Side-chain preferences of a nanobody modelled against ribosomal protein uL23

The target is the archaeal large ribosomal subunit protein uL23: MEVDRAWEVIENPHMTEQAMDMIDQENKLVLMVDLEADKNQVQDAIETLFDVTVEKVNTNITSSAKKKAFVRLSPSDDAMDLATELGMM

The starting nanobody, numbered sequentially along its chain rather than by an antibody scheme, is: QVQLQESGGGLVQAGGSLRLSCAASGFTFRFPSMGWYRQAPGKEREFVAWIRRGGSTDYADSVKGRFTISRDNAKNTVYLQMNSLKPEDTAVYYCARPGVSLGTGSRYWGQGTQVTVSS

Predicted complex (target, then binder):
Amino acid sequence: MEVDRAWEVIENPHMTEQAMDMIDQENKLVLMVDLEADKNQVQDAIETLFDVTVEKVNTNITSSAKKKAFVRLSPSDDAMDLATELGMM
Amino acid sequence: QVQLQESGGGLVQAGGSLRLSCAASGFTFRFPSMGWYRQAPGKEREFVAWIRRGGSTDYADSVKGRFTISRDNAKNTVYLQMNSLKPEDTAVYYCARPGVSLGTGSRYWGQGTQVTVSS
């Protein structure tokens, strides 16, 4: 997808203590994403913006009508490196 | 603090070339993905070029084949080589990087550098 479209999909990191633990323990980032984006669009957006391969995306919709994406990277990529690039670290 | 400083803008005739620079500071040892956007008067800011940490690139269709993004990690600097410039390329050019800012899936932006292409 186009870079500008990808930034419309990815809104911001979710930075709870539990989400930060997932980075190191599960190779996983938790992101807030466009409510209208599906799992494939989330994967495509991340791979468009960054030099990583996404292994799996799970999503849920919170009670505040926001979408949370759980993005696990392939074993060849380190979620800690992506978190650093995003300024989470 | 993340700081981005654009330079290299100016006035140039159509068909000419310019090279923009973005000096980056205030972030970690490894240089992140970065890119360029532009905003013409009365228009929304639009994507121009993106370069990833590993060196792969993307371009807007309107600049493909004319513009080249590159990076020098030792100098923490990203460049935009602009060739075959057209009056429609006239805009303020902004350097951008990914980052957490308060409350949005946002990008850090520089202050911009003006590029004016005369016919």
């Amino acid at each position: 997808m186009e870079v500008d479209r990808a930034w419309e999909v990815i809104e911001n990191p979710h930075m709870t203590e539990q989400a930060m633990d997932m980075i190191d323990q599960e190779n996983k980032l938790v992101l807030m994403v466009d409510l209208e984006a599906d799992k494939n669009q989330v994967q495509d957006a991340i791979e468009t913006l960054f030099d990583v391969t996404v292994e799996k995306v799970n999503t849920n919709i919170t009670s505040s009508a926001k979408k949370k994406a759980f993005v696990r990277l392939s074993p060849s990529d380190d979620a800690m490196d992506l978190a650093t690039e995003l300024g989470m670290m | 603090q993340v700081q981005l400083q654009e330079s290299g803008g100016g006035l140039v005739q159509a068909g000419g070339s310019l090279r923009l620079s973005c000096a980056a500071s205030g972030f970690t040892f490894r240089f992140p993905s970065m890119g360029w956007y532009r905003q013409a008067p009365g228009k929304e800011r639009e994507f121009v070029a993106w370069i990833r940490r590993g060196g792969s690139t993307d371009y807007a269709d309107s600049v493909k084949g004319r513009f080249t993004i590159s990076r020098d990690n030792a100098k923490n600097t990203v460049y935009l080589q602009m060739n075959s410039l057209k009056p429609e390329d006239t805009a303020v050019y902004y350097c951008a990087r990914p980052g957490v800012s308060l409350g949005t899936g946002s990008r850090y932006w520089g202050q911009g550098t003006q590029v004016t292409v005369s016919s």

All structures and effects on binding described here are computational predictions, and none has been measured.

The first step, Pro98Leu in CDR3 of the binder, is computed to be unfavorable. In the starting design, which remains the parent, the proline rests against the target's Trp7 and Phe50. With leucine the nanobody cannot be placed reliably, so there are no new contacts to compare, but the compact ring may fit these aromatic residues better than a longer, branched side chain.

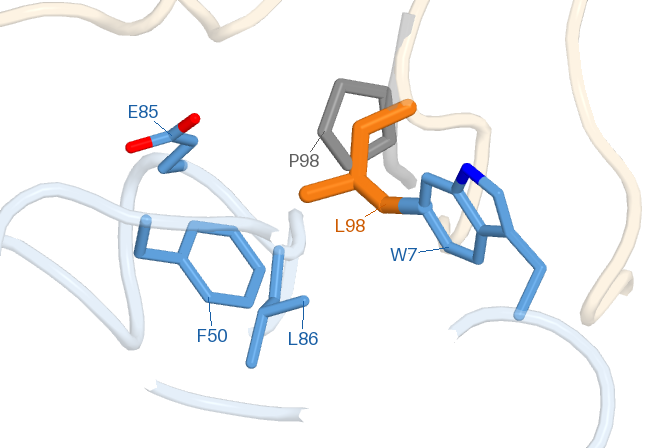
Binder edit Pro98Leu is shown with the old side chain in gray, the new one in orange, and target residues Trp7, Phe50, Glu85 and Leu86 in blue. The close-ups each come from a single predicted structure, whose polar contacts are dashed; only those that persist from model to model count as bonds in the text.

Arg52Asp and Arg107Asn together are computed to be unfavorable and are dropped. The parent's Arg52, in CDR2, hydrogen-bonds to the backbone of target Thr48 and lies along Leu49, Phe50 and Asp51, while its Arg107 meets target Trp7. The variant's binding mode is uncertain. An aspartate could be repelled by target Asp51, although the two edits cannot be separated.

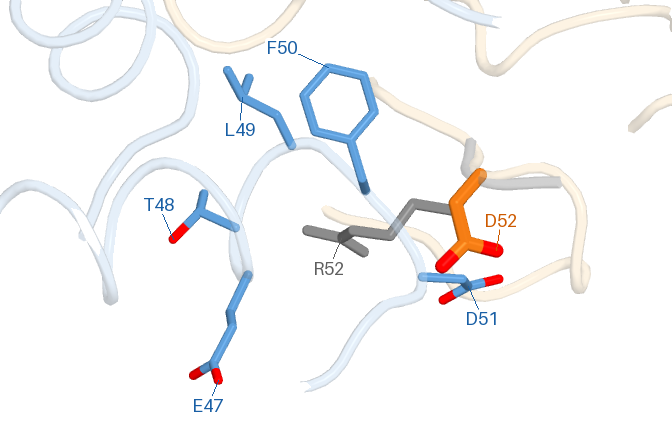
Arg52Asp is superimposed on the parent's pose beside target residues Glu47 to Asp51.

Arg52Phe alone is also computed to be unfavorable, and again no dependable complex emerges. Phenylalanine offers bulk without a positive charge or a side-chain hydrogen-bond donor, which suggests that this site asks for more than packing. The parent keeps its arginine.

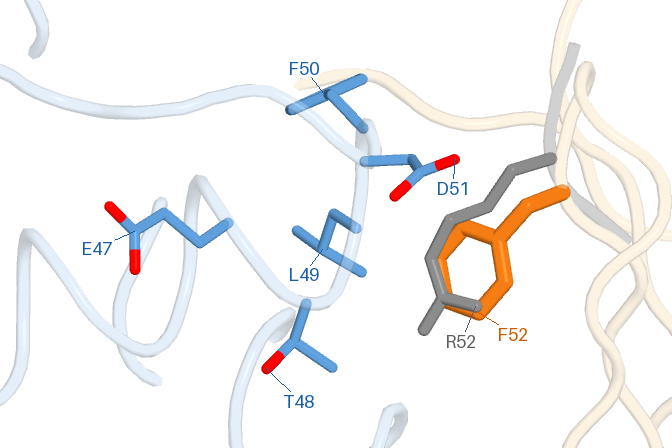
Arg52Phe appears next to target residues Glu47 to Asp51.

The next step, Gly105Phe, is computed to be strongly favorable. Whereas the glycine only grazes target Glu11, the phenylalanine settles against the target's Ile10, Glu11, Asn12, Pro13, Leu31, Leu86 and Met88, and its backbone hydrogen-bonds to that of Glu11. Covering this largely nonpolar patch probably outweighs the lost contact between binder Val100 and target Met15. The variant becomes the parent.

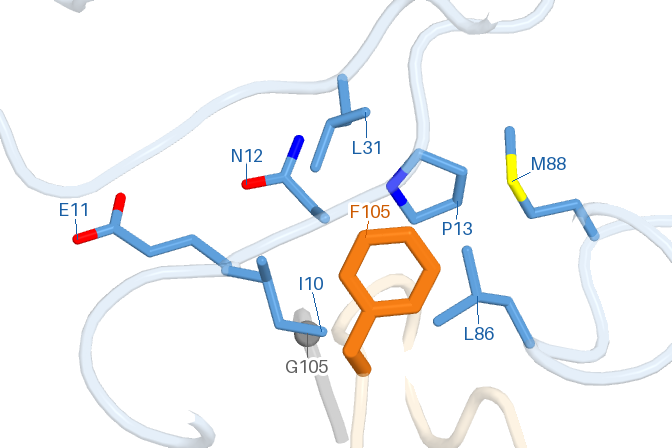
Gly105Phe is shown among target residues Ile10 to Pro13, Leu31, Leu86 and Met88.

In CDR1, the pair Phe31Leu and Pro32Ile is computed to be favorable, and both edits are carried forward. Binder residue 31 has no consistent partner before or after, and residue 32 lies against target Glu85 in either form, so the direct contacts explain little. New hydrogen bonds from binder Thr28, Tyr37 and Trp50 to the target's Glu85, Trp7 and Thr48 backbone, respectively, may reflect better seating of the nanobody.

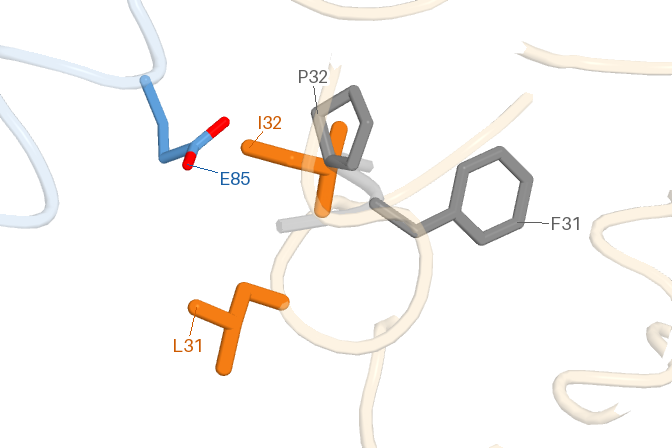
Pro32Ile and Phe31Leu are drawn with target Glu85.

Combining Pro98Gly with Ser106Glu is computed to be strongly unfavorable, and the parent stands. Glycine gives up the proline's packing against target Trp7 and Phe50, only brushing Trp7, while glutamate loses the serine's faint contact with that tryptophan. The binder's Tyr37 and Trp50 also lose their hydrogen bonds to target Trp7 and Thr48. A gap beside the aromatic residues is a plausible cause, though the added charge may contribute.

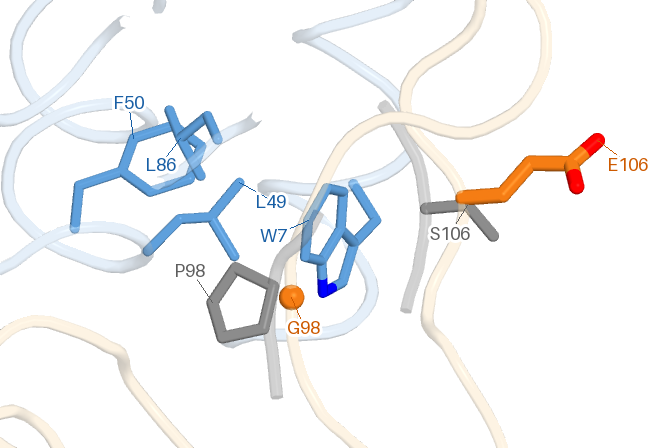
Pro98Gly and Ser106Glu are shown with target Trp7, Leu49, Phe50 and Leu86.

Thr104Trp is computed to be roughly neutral and is not adopted. The threonine skims target Glu11, Asn12 and Pro13, and the tryptophan makes fuller contact with the first two. Laying a ring over these polar residues apparently brings little net benefit.

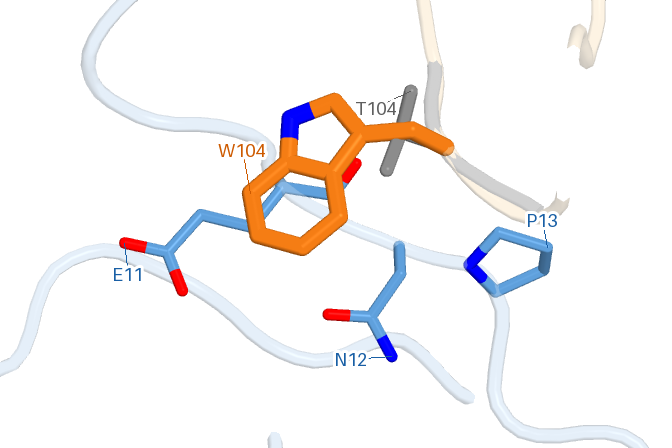
Thr104Trp appears beside target Glu11, Asn12 and Pro13.

For Gly99Asp, Thr104Ser and Ser106Glu together, the computed effect is strongly unfavorable, and none is kept. All three positions retain their marginal contacts: 99 with target Leu86, 104 with Glu11 to Pro13, and 106 with Trp7. Despite some added packing elsewhere, binder Phe105 loses target Met88, and binder Trp50 its hydrogen bond to target Thr48. Two new carboxylates may be poorly tolerated by this acidic target, but the contacts single out no cause.

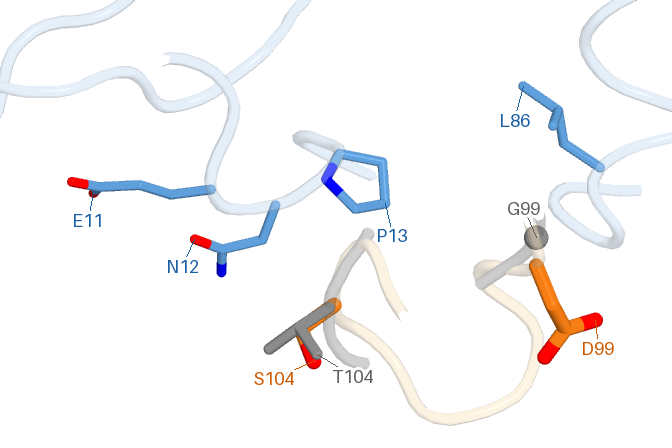
Thr104Ser and Gly99Asp are drawn with target Glu11, Asn12, Pro13 and Leu86.

A step comprising Arg52Lys, Val100Ile and Ser106Glu is computed to be unfavorable, leaving the parent unchanged. Lysine still lies against target Thr48 and Asp51 but lacks the arginine's hydrogen bond to the Thr48 backbone. Isoleucine preserves the main-chain bond to target Leu86 and the packing against Pro13 and Met88, though not Gly87, and the glutamate stays peripheral. Binder Trp50 also parts from target Trp7, so several small losses may be adding up.

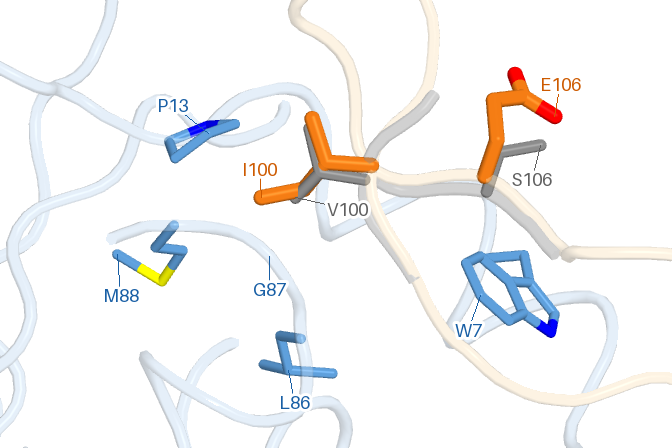
Val100Ile and Ser106Glu are shown with target Trp7, Pro13 and Leu86 to Met88.

On its own, Trp50His is computed to be strongly unfavorable. The parent's tryptophan spans target Val3, Trp7 and Leu49, whereas histidine reaches only Val3. Both hydrogen-bond to the backbone of target Thr48, so the broad nonpolar face of the indole is probably what matters. A new salt bridge between binder Arg53 and target Asp51 does not compensate, and the tryptophan stays.

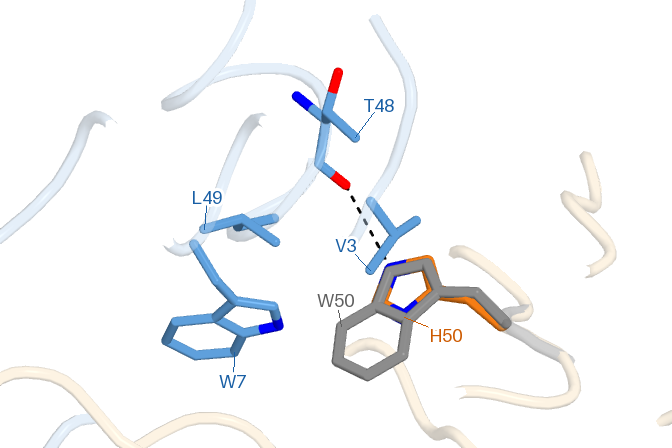
Trp50His appears among target Val3, Trp7, Thr48 and Leu49.

Ser106Asn is computed to make essentially no difference. Either side chain only grazes target Trp7, as expected of a position at the edge of the interface, and serine is retained.

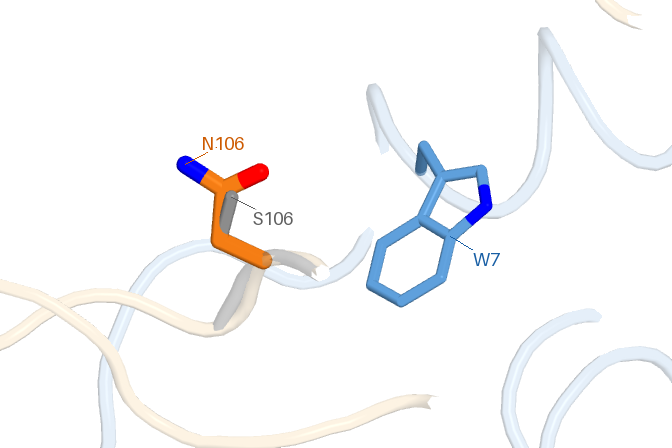
Ser106Asn is drawn beside target Trp7.

Taken together, Leu31Phe, Gly99Asp and Gly103Ser are computed to be strongly unfavorable and are discarded. The phenylalanine gains a faint contact with target Glu85, the aspartate brushes Gly87 as well as Leu86, and binder residue 103 keeps its backbone hydrogen bond to target Asn12. Elsewhere, the binder's Trp50 and Arg52 each lose an interaction with target Thr48. Charge at position 99 is again a suspect, but this step does not isolate it.

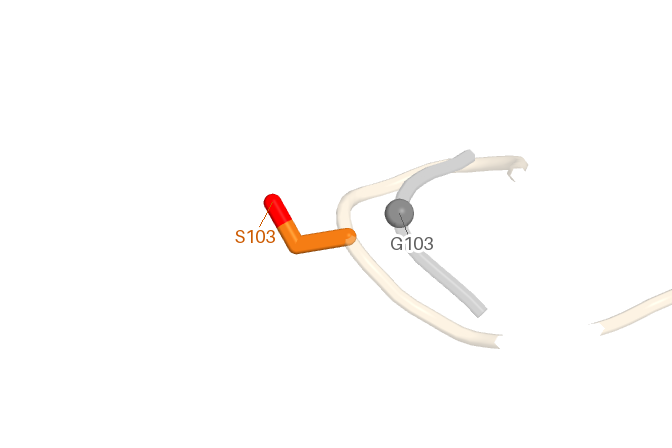
Gly103Ser is shown with no target residue near enough to be drawn.

Pairing Pro98Leu with Phe105Leu is computed to be strongly unfavorable, so neither is kept. Binder Leu98 maintains contact with target Trp7 and Phe50 and adds Leu86. Binder Leu105 holds the backbone bond to target Glu11 and the contact with Ile10, but exchanges packing against Glu11 to Pro13, Leu31 and Met88 for Trp7 and Phe50. Uncovering that patch is probably costly, although Pro98Leu is already unfavorable alone in the starting design.

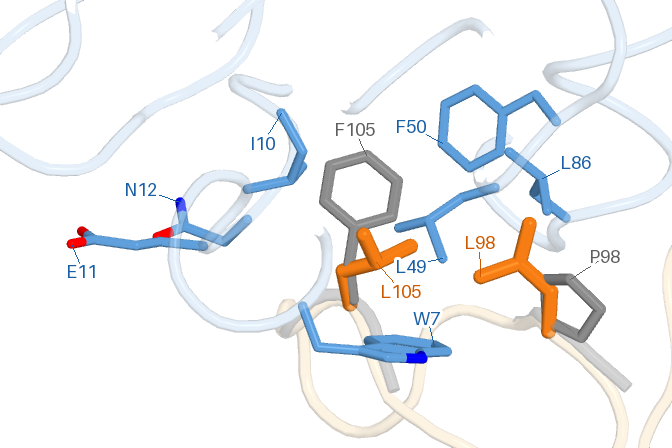
Phe105Leu and Pro98Leu appear with target residues including Trp7, Ile10, Glu11, Phe50 and Leu86.

The combination of Thr28Arg, Arg53Lys and Asp58Tyr is computed to be favorable. Where the threonine hydrogen-bonds to target Glu85, the arginine forms salt bridges with both Asp81 and Glu85 and keeps the backbone bond. Lysine preserves the salt bridge to target Asp77 and the packing against Asp51, without the former hydrogen bond to its backbone. Tyrosine extends the contact at position 58 from target Val3 to Thr48. Binder Arg52 meanwhile gains a salt bridge to target Asp51 and moves its hydrogen bond from Thr48 to Glu47. Better charge complementarity is a likely explanation, and all three edits pass into the new parent.

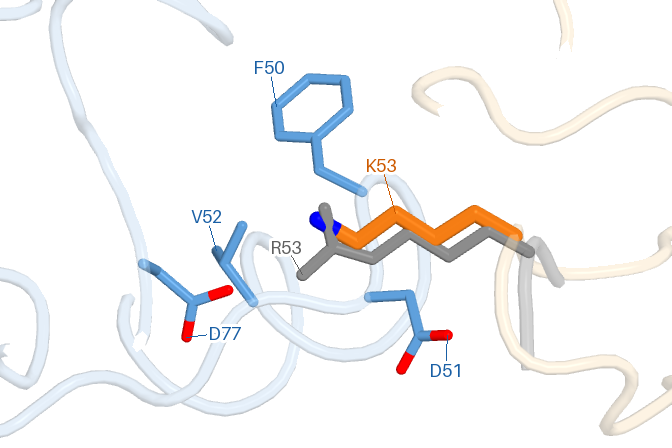
Arg53Lys is shown with target Phe50, Asp51, Val52 and Asp77.

Tyr58Glu, Gly99Asp and Phe105Arg are jointly computed to be strongly unfavorable and are set aside. The glutamate keeps target Val3 but loses Thr48, the aspartate remains marginal, and the arginine holds none of the phenylalanine's contacts. The nanobody changes position, and its Arg28 disengages from target Asp81 and Glu85. A charged side chain at 105 seems ill suited to the nonpolar patch, and the two acids may add to the penalty.

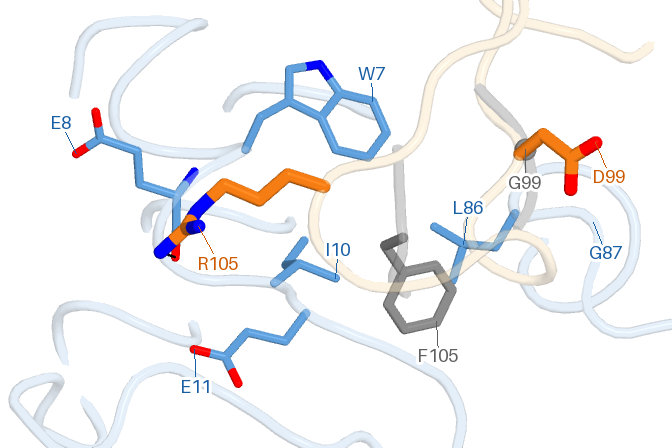
Phe105Arg and Gly99Asp are drawn, with the parent superimposed on the new pose, near target Trp7, Glu8, Ile10, Glu11, Leu86 and Gly87.

With Ile32His, Tyr58His and Ser106Phe, the computed outcome is strongly unfavorable, and the parent is retained. Binder His32 still meets target Glu85, binder His58 trades target Thr48 for a hydrogen bond to Glu2, and the phenylalanine loses the serine's light contact with target Trp7. Binder Arg28 also loses its salt bridge to target Asp81 and its backbone bond and packing with Glu85, which may point to a disturbed CDR1.

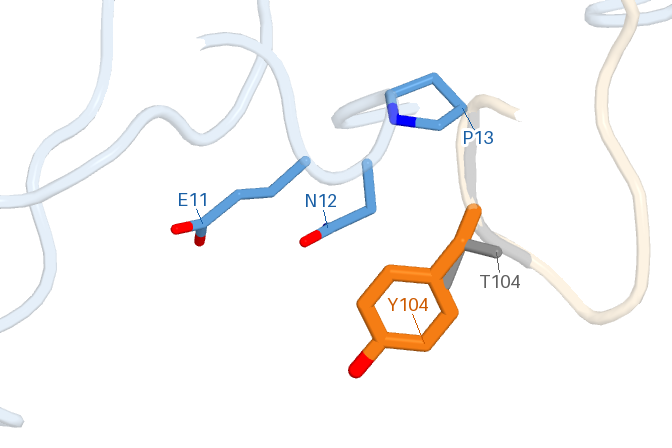
Tyr58His appears beside target Met1, Glu2, Val3 and Thr48.

Arg52Lys with Phe105Ala is computed to be strongly unfavorable. Lysine forfeits the salt bridge to target Asp51, though it hydrogen-bonds to the backbones of Glu47, Thr48 and Phe50. Alanine makes no lasting contact with the patch that phenylalanine covers, the nanobody shifts, and its Arg28 again loses contacts. Removal of the ring plausibly accounts for much of this, but the lysine's share is unknown.

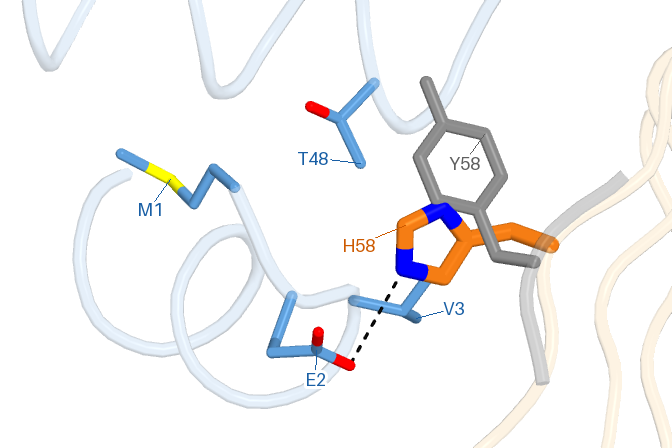
Arg52Lys is discussed with the target segment from Glu47 to Asp51.

The best design overall carries Thr28Arg, Phe31Leu, Pro32Ile, Arg53Lys, Asp58Tyr and Gly105Phe. It is computed to be far more favorable than the start, and its interface is predicted with confidence.

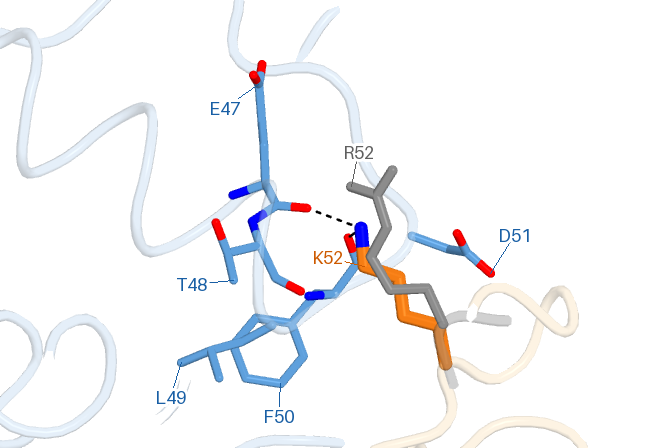
Arg52Lys is shown with target residues Glu47 to Asp51.

The sequence of the best design is: QVQLQESGGGLVQAGGSLRLSCAASGFRFRLISMGWYRQAPGKEREFVAWIRKGGSTYYADSVKGRFTISRDNAKNTVYLQMNSLKPEDTAVYYCARPGVSLGTFSRYWGQGTQVTVSS

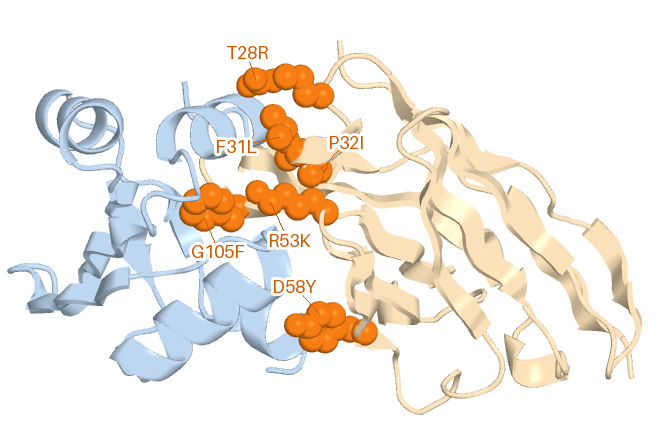
The final complex has the target in pale blue, the binder in pale orange, and side chains that differ from the start as orange spheres.

The predictions favor a binder that covers this target's nonpolar patches and meets its acidic residues with positive charge. The clearest preferences, each supported by a single edit, are phenylalanine at 105 against target Ile10, Pro13, Leu31 and Met88; tryptophan at 50 across target Val3, Trp7 and Leu49; compact proline at 98 beside target Trp7 and Phe50; and arginine at 52 near target Asp51. Arginine at 28, lysine at 53 and tyrosine at 58 are favored as a group, as are leucine and isoleucine at 31 and 32. Backbone hydrogen bonds from binder residues 100, 103 and 105 further tie CDR3 to the target.

The predictions disfavor shrinking the rings at 50 and 105 or replacing binder Pro98 or Arg52. Every variant that introduces an acidic side chain, at 52, 58, 99 or 106, is computed to be unfavorable, though always alongside other edits. An aromatic residue at 104 or asparagine at 106 is tolerated without predicted gain.